# Designing an antibody Fv against PTS galactitol transporter subunit IIB

Our target is PTS galactitol transporter subunit IIB from Chloroflexota.

Target sequence: MYKVKIIVVCGSGVAMAMHAAFKLREALEKEKLYVHIDGTGNNELASRIGSYDMVVSNAQVTVKTDKPVFSAIPLITGVGEKELLAQIVAKVKEIQEAKNGAK

Starting Fv, numbered sequentially along each chain (H: heavy, L: light, target residues unprefixed): VH: EVQLVESGGGLVKPGGSLKLSCAASGFTLSGFDLSWVRQSPEKRLEWVATIEGFQVNIYYPDSVKGRFTISRDNAKNTLYLQMSSLRSDDTAIYYCTRELDLRSDDDYWGQGTILTVSS VL: DIVVTQSPKFMSTSAGDRVSITCKARQDIGRFMNWYQQKPGQSPKLLIYRSSNRPTGVPDRFTGSGSGTDFTLTISSVQSEDVADYFCQQDGFYLPTFGAGTKLELK

Backbone model:
Amino acid sequence: MYKVKIIVVCGSGVAMAMHAAFKLREALEKEKLYVHIDGTGNNELASRIGSYDMVVSNAQVTVKTDKPVFSAIPLITGVGEKELLAQIVAKVKEIQEAKNGAK
Amino acid sequence: EVQLVESGGGLVKPGGSLKLSCAASGFTLSGFDLSWVRQSPEKRLEWVATIEGFQVNIYYPDSVKGRFTISRDNAKNTLYLQMSSLRSDDTAIYYCTRELDLRSDDDYWGQGTILTVSS
Amino acid sequence: DIVVTQSPKFMSTSAGDRVSITCKARQDIGRFMNWYQQKPGQSPKLLIYRSSNRPTGVPDRFTGSGSGTDFTLTISSVQSEDVADYFCQQDGFYLPTFGAGTKLELK
């Protein structure tokens, strides 16, 4: 079972990234999805993004990428959180199936 | 200070059952991924059970699936491994672990408890 | 299960030497390789996580590198307290799997 790799980016530091990551991990576990979630600052993203399948960020992502990018703002504020989590869950399922070669 | 202390190991005949305990201190279990890892007499390490932080995801390798059950009691801050249909190749040191988490850059292992399965 | 092949199985070296241990995963695991040190009579201790990160308290003579399938642990100047077994462990896929281990001895 492939673990989907998610990197959480926060321009203001690791503490806010941890809050968003904790909410995200709870939501993904409730969907029985297996993931790795790491946090980083915006200036480290370019060197780290290659190891991850998806970005969730409260800062502008200036790194060019074809990987999915979601806003972390709804996870932090609570406004639109349910809708964002549904989008992320759907994308994680898509990536998981592609990486496993599952039907 | 985070501590994990395993207990309940012993000598069991093939086909027998045993329940291991892991008392945690210095943190509450809720929200942490917890595992049992065993080490054979030949020093081979094997992950044998994982329960994720919200208790929805539980995983076993085929070598123990259907025979071992991981569980936890958050009120007692204790992780368990119920083992049944034991075989001689289950003989090992069993470690309780708290897996790596964003809240720390380290994992934690207990000292281990010894299970011997022998006629 | 993702097979991880660890080499060498044994290493005998002198204090101050530079040594390297390699692990190869059969599939691309990104940077999701960890390294453990186990001293005689002790439980395993995390030495390196996510290929190259050192937990607080791990000496900087231990360095990890690699991504994809090939990973290396390097000890830049072996000390007597480094006599131990070393294990790699992938966690890019469920189930996590360990290499068979490397025993490091001093001459």

Every structure and binding effect here is computed, and none is measured.

## Design 1: H:Leu102Phe

We begin in CDR-H3 with H:Leu102Phe. The leucine rests against the target's Met18, in a helix, and Asp38, in a strand.

Introducing this substitution raises the binder's predicted affinity, so the variant becomes our working design. Phenylalanine keeps both partners and also reaches Ala21 and Arg25, while H:Asn57 gains a backbone hydrogen bond with Glu29. The larger ring probably fills the space between helix and strand more completely.

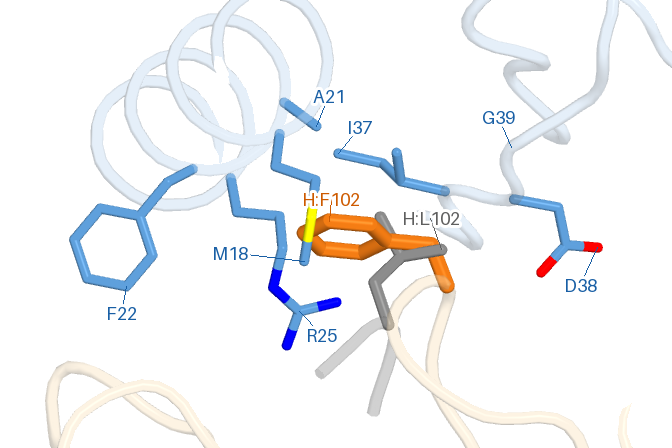
H:Leu102Phe near Met18, Ala21, Arg25 and Asp38, with the old side chain gray, the new one orange and target residues blue. Here and below, any dashes link polar atoms that lie close in one sampled model; the discussion ignores those that don't recur across predictions.

## Design 2: L:Phe32Glu

Now to CDR-L1, for L:Phe32Glu. This phenylalanine lies against Lys5, His36 and Tyr52.

The variant's predicted grip on the target loosens sharply, and we keep the working design. The complex cannot be placed reliably, so we have no new contacts to read. You might expect glutamate to pair with Lys5, but the ring's packing seems to be worth more.

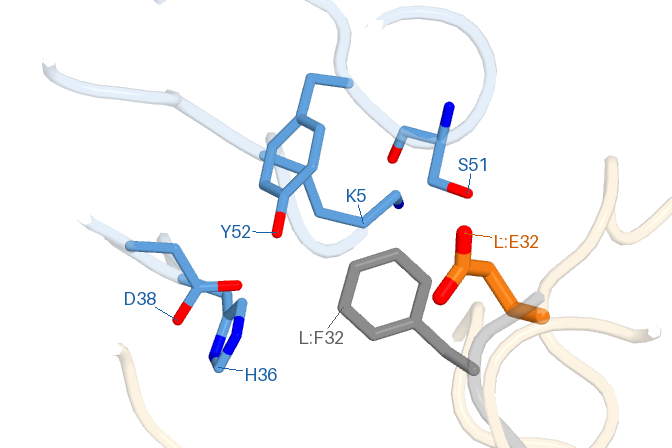
L:Phe32Glu near Lys5, His36 and Tyr52.

## Design 3: H:Phe54Ser and L:Gly92Asp

Here we combine H:Phe54Ser with L:Gly92Asp. In CDR-H2, the phenylalanine covers a helix face made of Phe22, Arg25, Glu26 and Glu29, and has a backbone hydrogen bond with Glu29. In CDR-L3, the glycine's backbone bonds to Lys5 and to the backbone of Lys3.

This variant is predicted to bind far less strongly, and we set it aside. Its position on the target is uncertain. Losing the ring or crowding the glycine site could each be responsible, and this design cannot separate them.

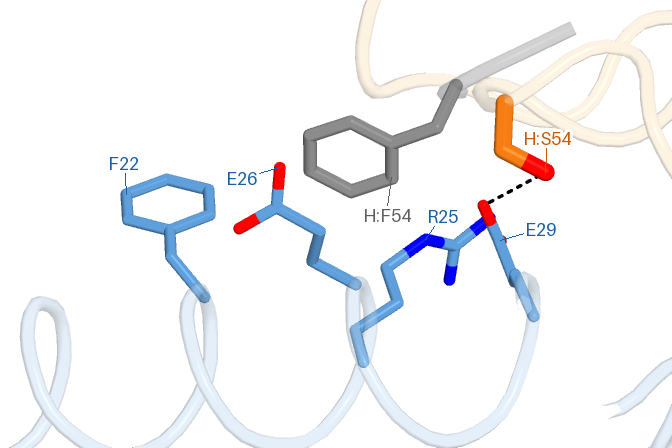
H:Phe54Ser near Phe22, Arg25, Glu26 and Glu29.

## Design 4: L:Arg50Tyr

L:Arg50Tyr takes us to CDR-L2, where arginine forms a salt bridge with Asp38 and a hydrogen bond with His36.

When we apply it, contact with the target should weaken greatly, so the working design stands. No dependable binding arrangement emerges. Tyrosine can donate a hydrogen bond, but it lacks the positive charge that Asp38 appears to call for.

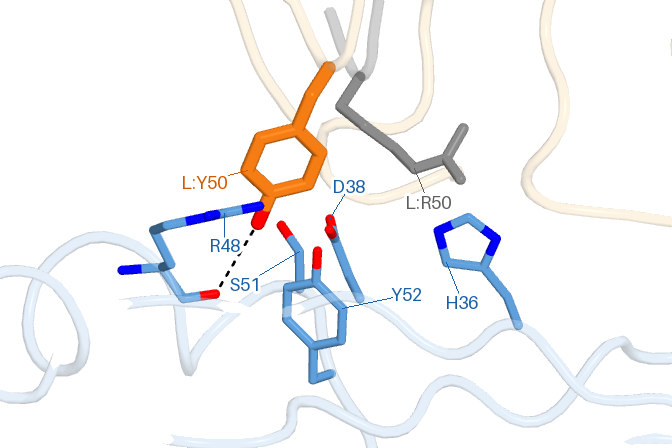
L:Arg50Tyr near His36 and Asp38.

## Design 5: H:Phe54Ser

Let's take H:Phe54Ser by itself, replacing the ring that lies along the helix from Phe22 to Glu29.

Introducing it lowers predicted affinity steeply, and we keep the phenylalanine. Again the complex is uncertain, so this substitution is enough to produce a loss like that of Design 3. Serine is presumably too small to cover Phe22 and the aliphatic stems of the charged residues nearby.

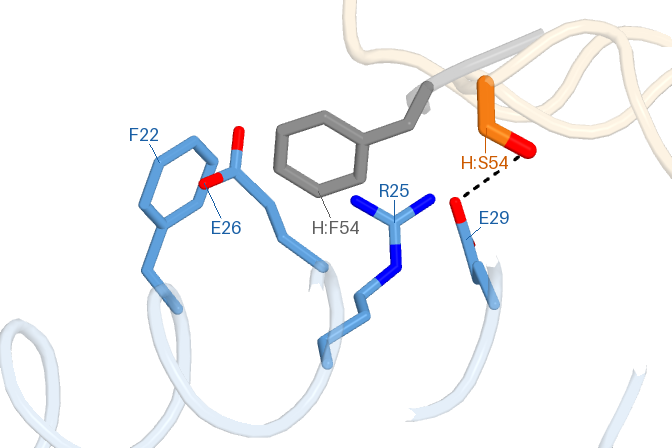
H:Phe54Ser beside the helix residues Phe22, Arg25, Glu26 and Glu29.

## Design 6: L:Arg31Asn and L:Phe93Leu

Next come L:Arg31Asn and L:Phe93Leu. The CDR-L1 arginine touches Ser51, and the CDR-L3 phenylalanine rests on Met1 and Tyr2, at the target's N-terminus.

The modelled grip loosens, and neither substitution is kept. Asparagine still meets Ser51, but leucine only grazes Met1 and Lys3. Nearby, L:Asp91 gains a salt bridge with Lys3, while L:Tyr94 loses its packing there. Poorer coverage of the N-terminus is a plausible cause, although we cannot rule out position 31.

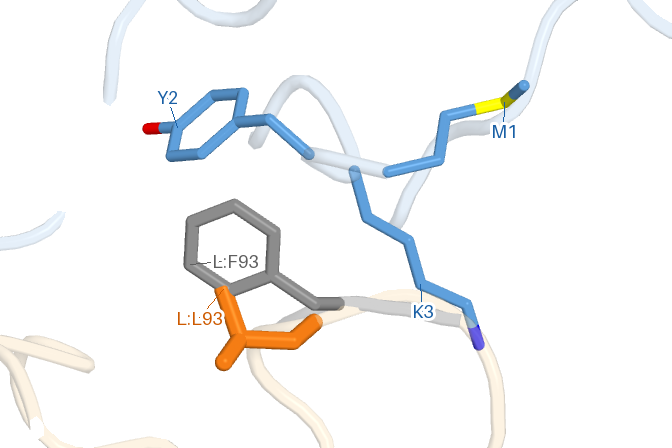
L:Phe93Leu near Met1, Tyr2 and Lys3.

## Design 7: L:Phe32Tyr

L:Phe32Tyr adds a hydroxyl to the ring that sits against Lys5, His36 and Tyr52.

This variant is expected to bind much less strongly, so phenylalanine stays. With no trustworthy model of the complex, contacts cannot explain the loss. Together with the glutamate result, it suggests a snug site that accepts polar groups poorly.

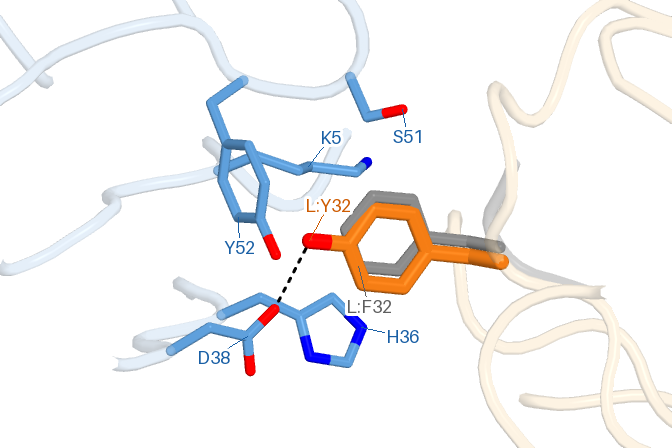
L:Phe32Tyr near Lys5, His36 and Tyr52.

## Design 8: H:Asn57Gln

Back in CDR-H2, H:Asn57Gln lengthens a side chain by one carbon. The asparagine packs against Glu29 and Lys32, has a backbone hydrogen bond with Glu29, and bonds to the backbone of Leu33.

When it is applied, contact with the target should weaken considerably, and we retain asparagine. Glutamine keeps only the Lys32 contact, and H:Gln55 and H:Val56 lose their backbone bonds with Glu29. Elsewhere, H:Phe102 reaches Phe22 and L:Asp91 gains a backbone bond with Lys3, apparently without compensating. The longer amide probably unsettles the loop's fit at the end of the helix.

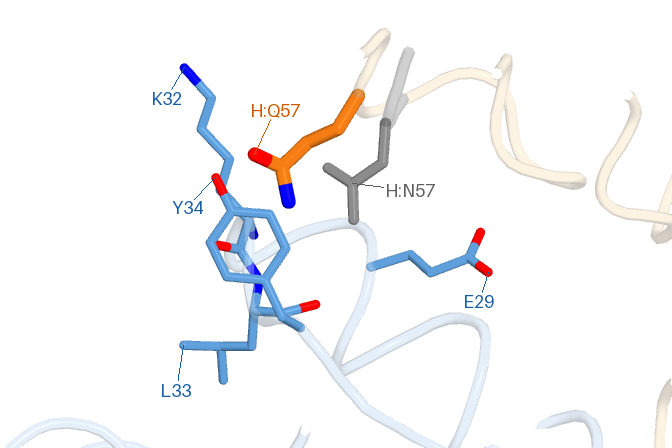
H:Asn57Gln near Glu29, Lys32 and Leu33.

## Design 9: H:Glu52Leu

In the same loop we try H:Glu52Leu. This glutamate sits against the target's Glu29, another negative charge.

Introducing leucine raises predicted affinity, and this becomes the working design, with H:Phe102 carried along. Leucine touches both Glu29 and Tyr34. The loop also resettles: H:Gln55 takes over packing on Glu29 and Lys30 from H:Val56, and a hydrogen bond from H:Asn57 to the Glu29 backbone appears as the valine's bond with Glu29 disappears. Relief of charge repulsion is the likely benefit, perhaps helped by the Tyr34 contact.

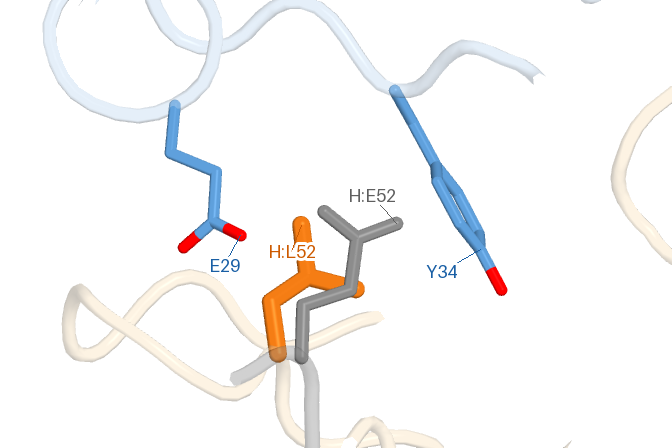
H:Glu52Leu near Glu29 and Tyr34.

## Design 10: L:Asp91Trp and L:Phe93Trp

Now we change CDR-L3 with L:Asp91Trp and L:Phe93Trp. The aspartate forms a salt bridge with Lys3 and meets His36 through packing and a backbone hydrogen bond. The phenylalanine lies on Met1 and Tyr2.

The predicted grip loosens drastically, and we drop the pair. The binder has no clear placement. Tryptophan at 91 removes a charge and adds much bulk, which makes it a suspect, but we cannot assign the loss to either substitution.

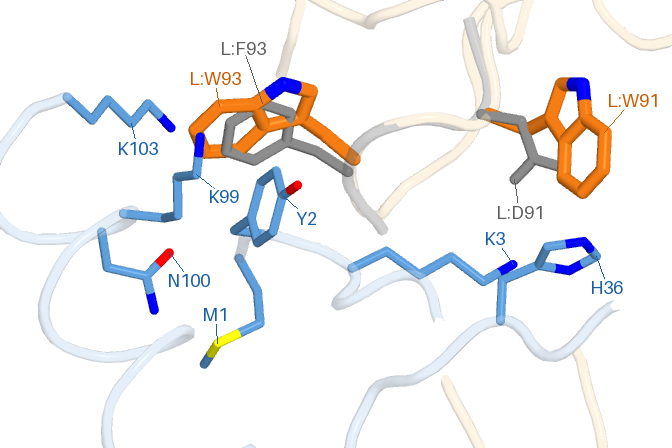
L:Asp91Trp and L:Phe93Trp near Met1, Tyr2, Lys3 and His36.

## Design 11: H:Arg103Met

Consider H:Arg103Met in CDR-H3. The arginine packs against Met18 and Phe22, with its positive charge close to that of Arg25.

This variant is predicted to bind less strongly, so arginine remains. Methionine removes the like-charge pairing and keeps Met18, but loses Phe22. Arginine's contact with that aromatic ring may outweigh any repulsion, so it pays to ask what else a charged residue is doing before replacing it.

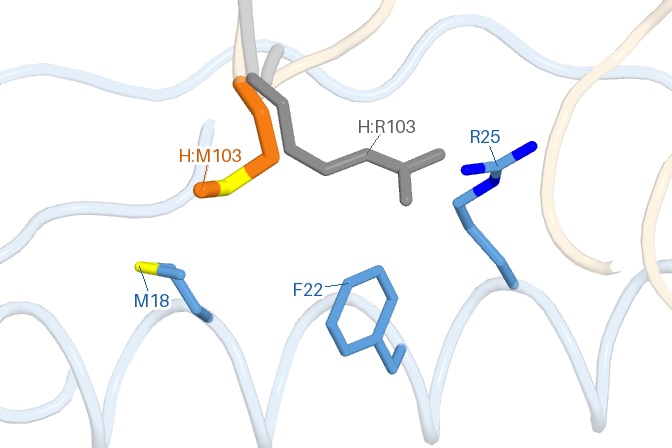
H:Arg103Met near Met18, Phe22 and Arg25.

## Design 12: L:Asp91Ser

L:Asp91Ser puts a small, neutral residue in place of the aspartate that engages Lys3 and His36.

When we apply it, contact with the target should weaken substantially, and the working design is unchanged. Serine only brushes Lys3, and the effects spread. L:Arg50 loses its bond to His36 and comes near the like-charged Arg48, L:Arg31 leaves Ser51, and L:Tyr94 no longer packs on Met1. The aspartate seems to help position the whole light-chain surface.

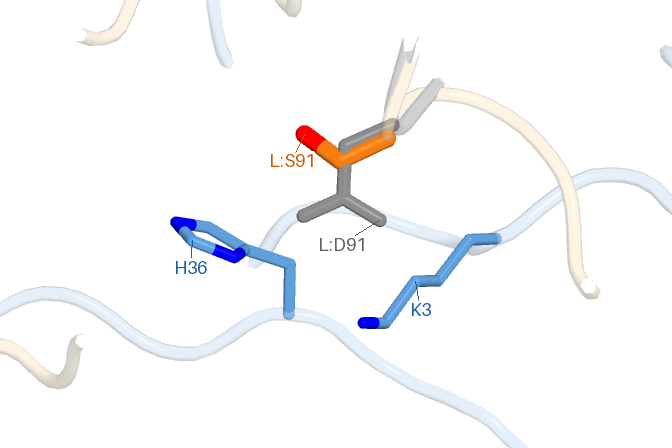
L:Asp91Ser near Lys3 and His36.

## Design 13: L:Gly92Leu

One residue along, we make L:Gly92Leu. Recall that this glycine bonds to Lys3 and Lys5 through its backbone.

Introducing leucine greatly lowers predicted affinity, so we keep glycine. The modelled complex is too uncertain to interpret. A side chain may block the close backbone approach, or the loop may need a conformation that only glycine adopts easily.

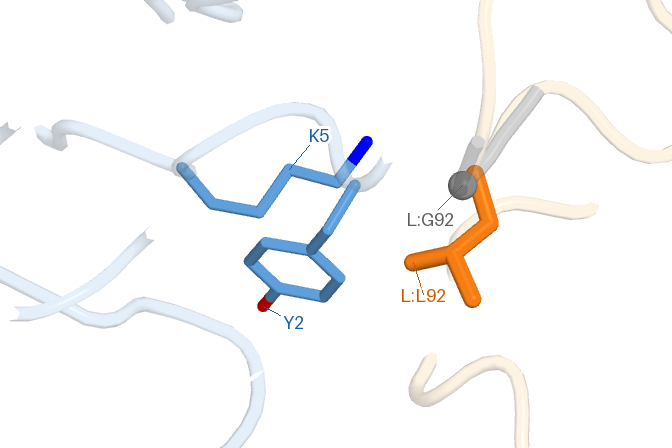
L:Gly92Leu near Tyr2 and Lys5.

## Design 14: L:Arg31Tyr and L:Phe93Leu

This design pairs L:Arg31Tyr with L:Phe93Leu, replacing the arginine on Ser51 and the ring on Met1 and Tyr2.

The computed grip loosens, and we keep neither. Tyrosine holds the Ser51 contact, while leucine makes only glancing contact with Met1, Tyr2 and Lys3. L:Tyr94 gains hydrogen bonds to Gln96 and the Tyr34 backbone, H:Asn57 packs on Glu29, and H:Asp33 is no longer near that like charge, but these changes seem insufficient. As in Design 6, leucine is the natural suspect, though both designs also remove L:Arg31.

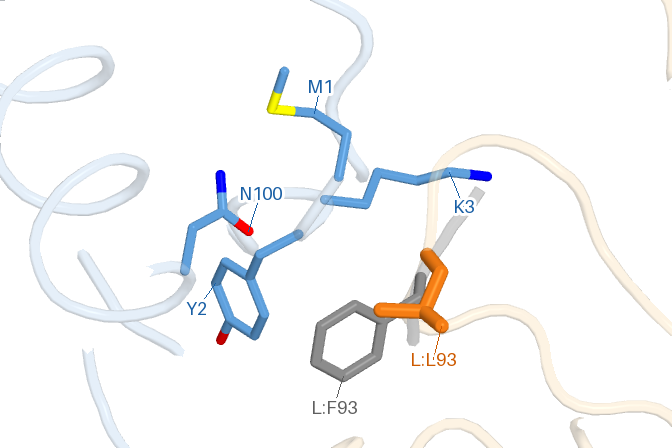
L:Phe93Leu near Met1, Tyr2, Lys3 and Asn100.

## Design 15: L:Gly92Glu

L:Gly92Glu places a negative charge where the glycine backbone meets Lys3 and Lys5.

We expect this variant to bind far less strongly, and glycine stays. No convincing complex is obtained. Since nonpolar and acidic side chains both fare badly, even with lysines nearby, the limit is probably space or backbone shape.

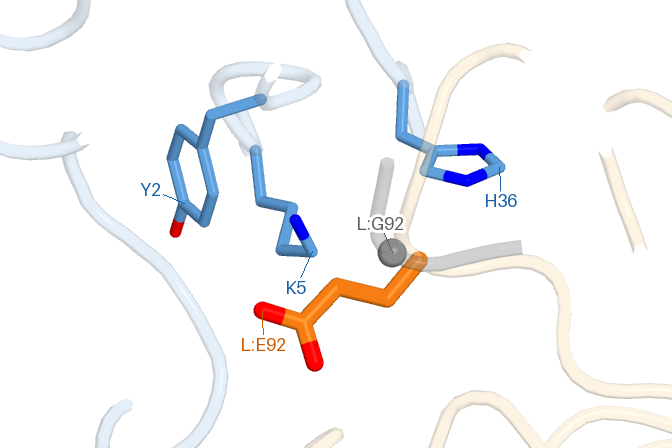
L:Gly92Glu near Tyr2, Lys5 and His36.

## Design 16: H:Leu52Thr and L:Phe93Trp

Here we apply H:Leu52Thr and L:Phe93Trp together. The leucine packs against Glu29 and Tyr34, and the phenylalanine against Met1 and Tyr2.

With these applied, contact with the target should strengthen, and both enter the working design. Threonine keeps Tyr34 and forms a hydrogen bond with Glu29, so a position that once opposed that charge now complements it. Tryptophan keeps Met1 and Tyr2 and extends to the C-terminal Lys103, while H:Phe102 picks up Ile37. Either substitution, or both, could supply the gain. Tryptophan can evidently fit at 93, which points toward position 91 as the trouble in Design 10.

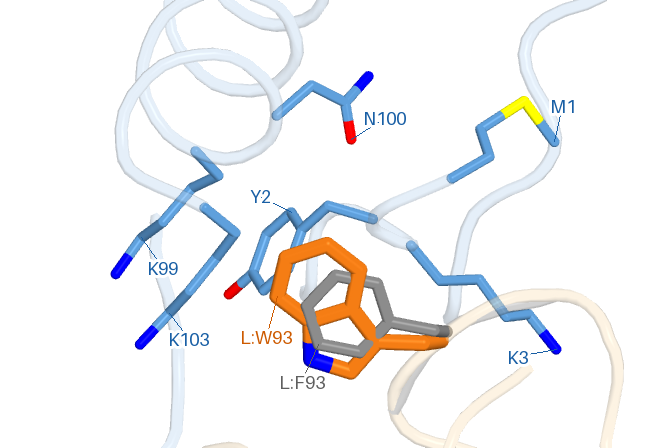
L:Phe93Trp near Met1, Tyr2 and Lys103.

## Design 17: L:Phe32Glu

We revisit L:Phe32Glu in the updated working design, where the ring still lies against Lys5, His36 and Tyr52.

Introducing it again lowers predicted affinity sharply, and we leave it out. This time we can read the contacts: glutamate touches only Lys5, with no salt bridge. L:Asp91 also loses its packing on His36, and L:Gly92 its bond to Lys5. The ring probably supports its CDR-L3 neighbors as well as making contacts of its own.

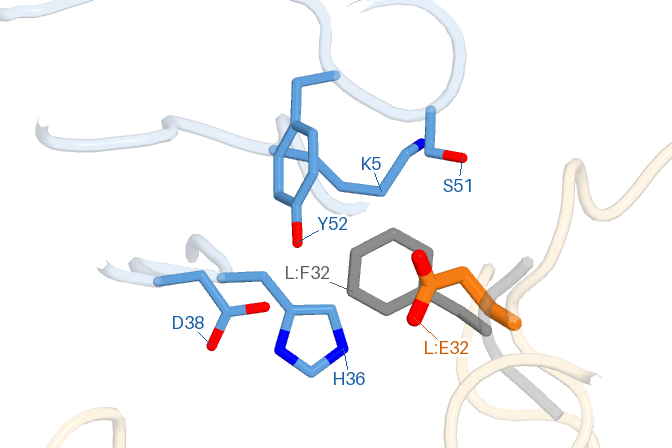
L:Phe32Glu beside Lys5, His36 and Tyr52.

## What this target wants from a binder

The best overall is Design 16, which differs from the start by H:Glu52Thr, H:Leu102Phe and L:Phe93Trp. It is predicted to bind far more strongly than the starting Fv, and its interface is modelled with confidence.

Final sequence: VH: EVQLVESGGGLVKPGGSLKLSCAASGFTLSGFDLSWVRQSPEKRLEWVATITGFQVNIYYPDSVKGRFTISRDNAKNTLYLQMSSLRSDDTAIYYCTRELDFRSDDDYWGQGTILTVSS VL: DIVVTQSPKFMSTSAGDRVSITCKARQDIGRFMNWYQQKPGQSPKLLIYRSSNRPTGVPDRFTGSGSGTDFTLTISSVQSEDVADYFCQQDGWYLPTFGAGTKLELK

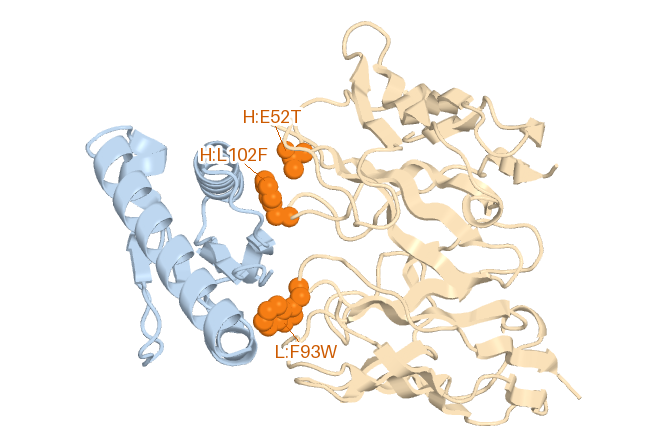
The whole final complex, with the target pale blue, the binder pale orange and the side chains that differ from the start as orange spheres.

Along the target's helix, the predictions favor broad packing surfaces: H:Phe54 from Phe22 to Glu29, H:Phe102 between Met18 and Asp38, and H:Arg103 on Met18 and Phe22. Around Glu29, they favor a neutral residue at H:52, either leucine or threonine, and the short amide of H:Asn57. H:Asp33 and H:Asp101 form salt bridges with Arg25 in the final model, though neither was varied.

Along the strands and N-terminus, they favor the complementary charges of L:Arg50 with Asp38 and L:Asp91 with Lys3. They also favor phenylalanine at L:32, glycine at L:92 and, less certainly, a large aromatic at L:93.

They argue against an acid at H:52, a longer amide at H:57, polar groups at L:32 and a side chain at L:92. They also discourage giving up the charges at L:50 and L:91, or the packing on Phe22 from H:54 and H:103.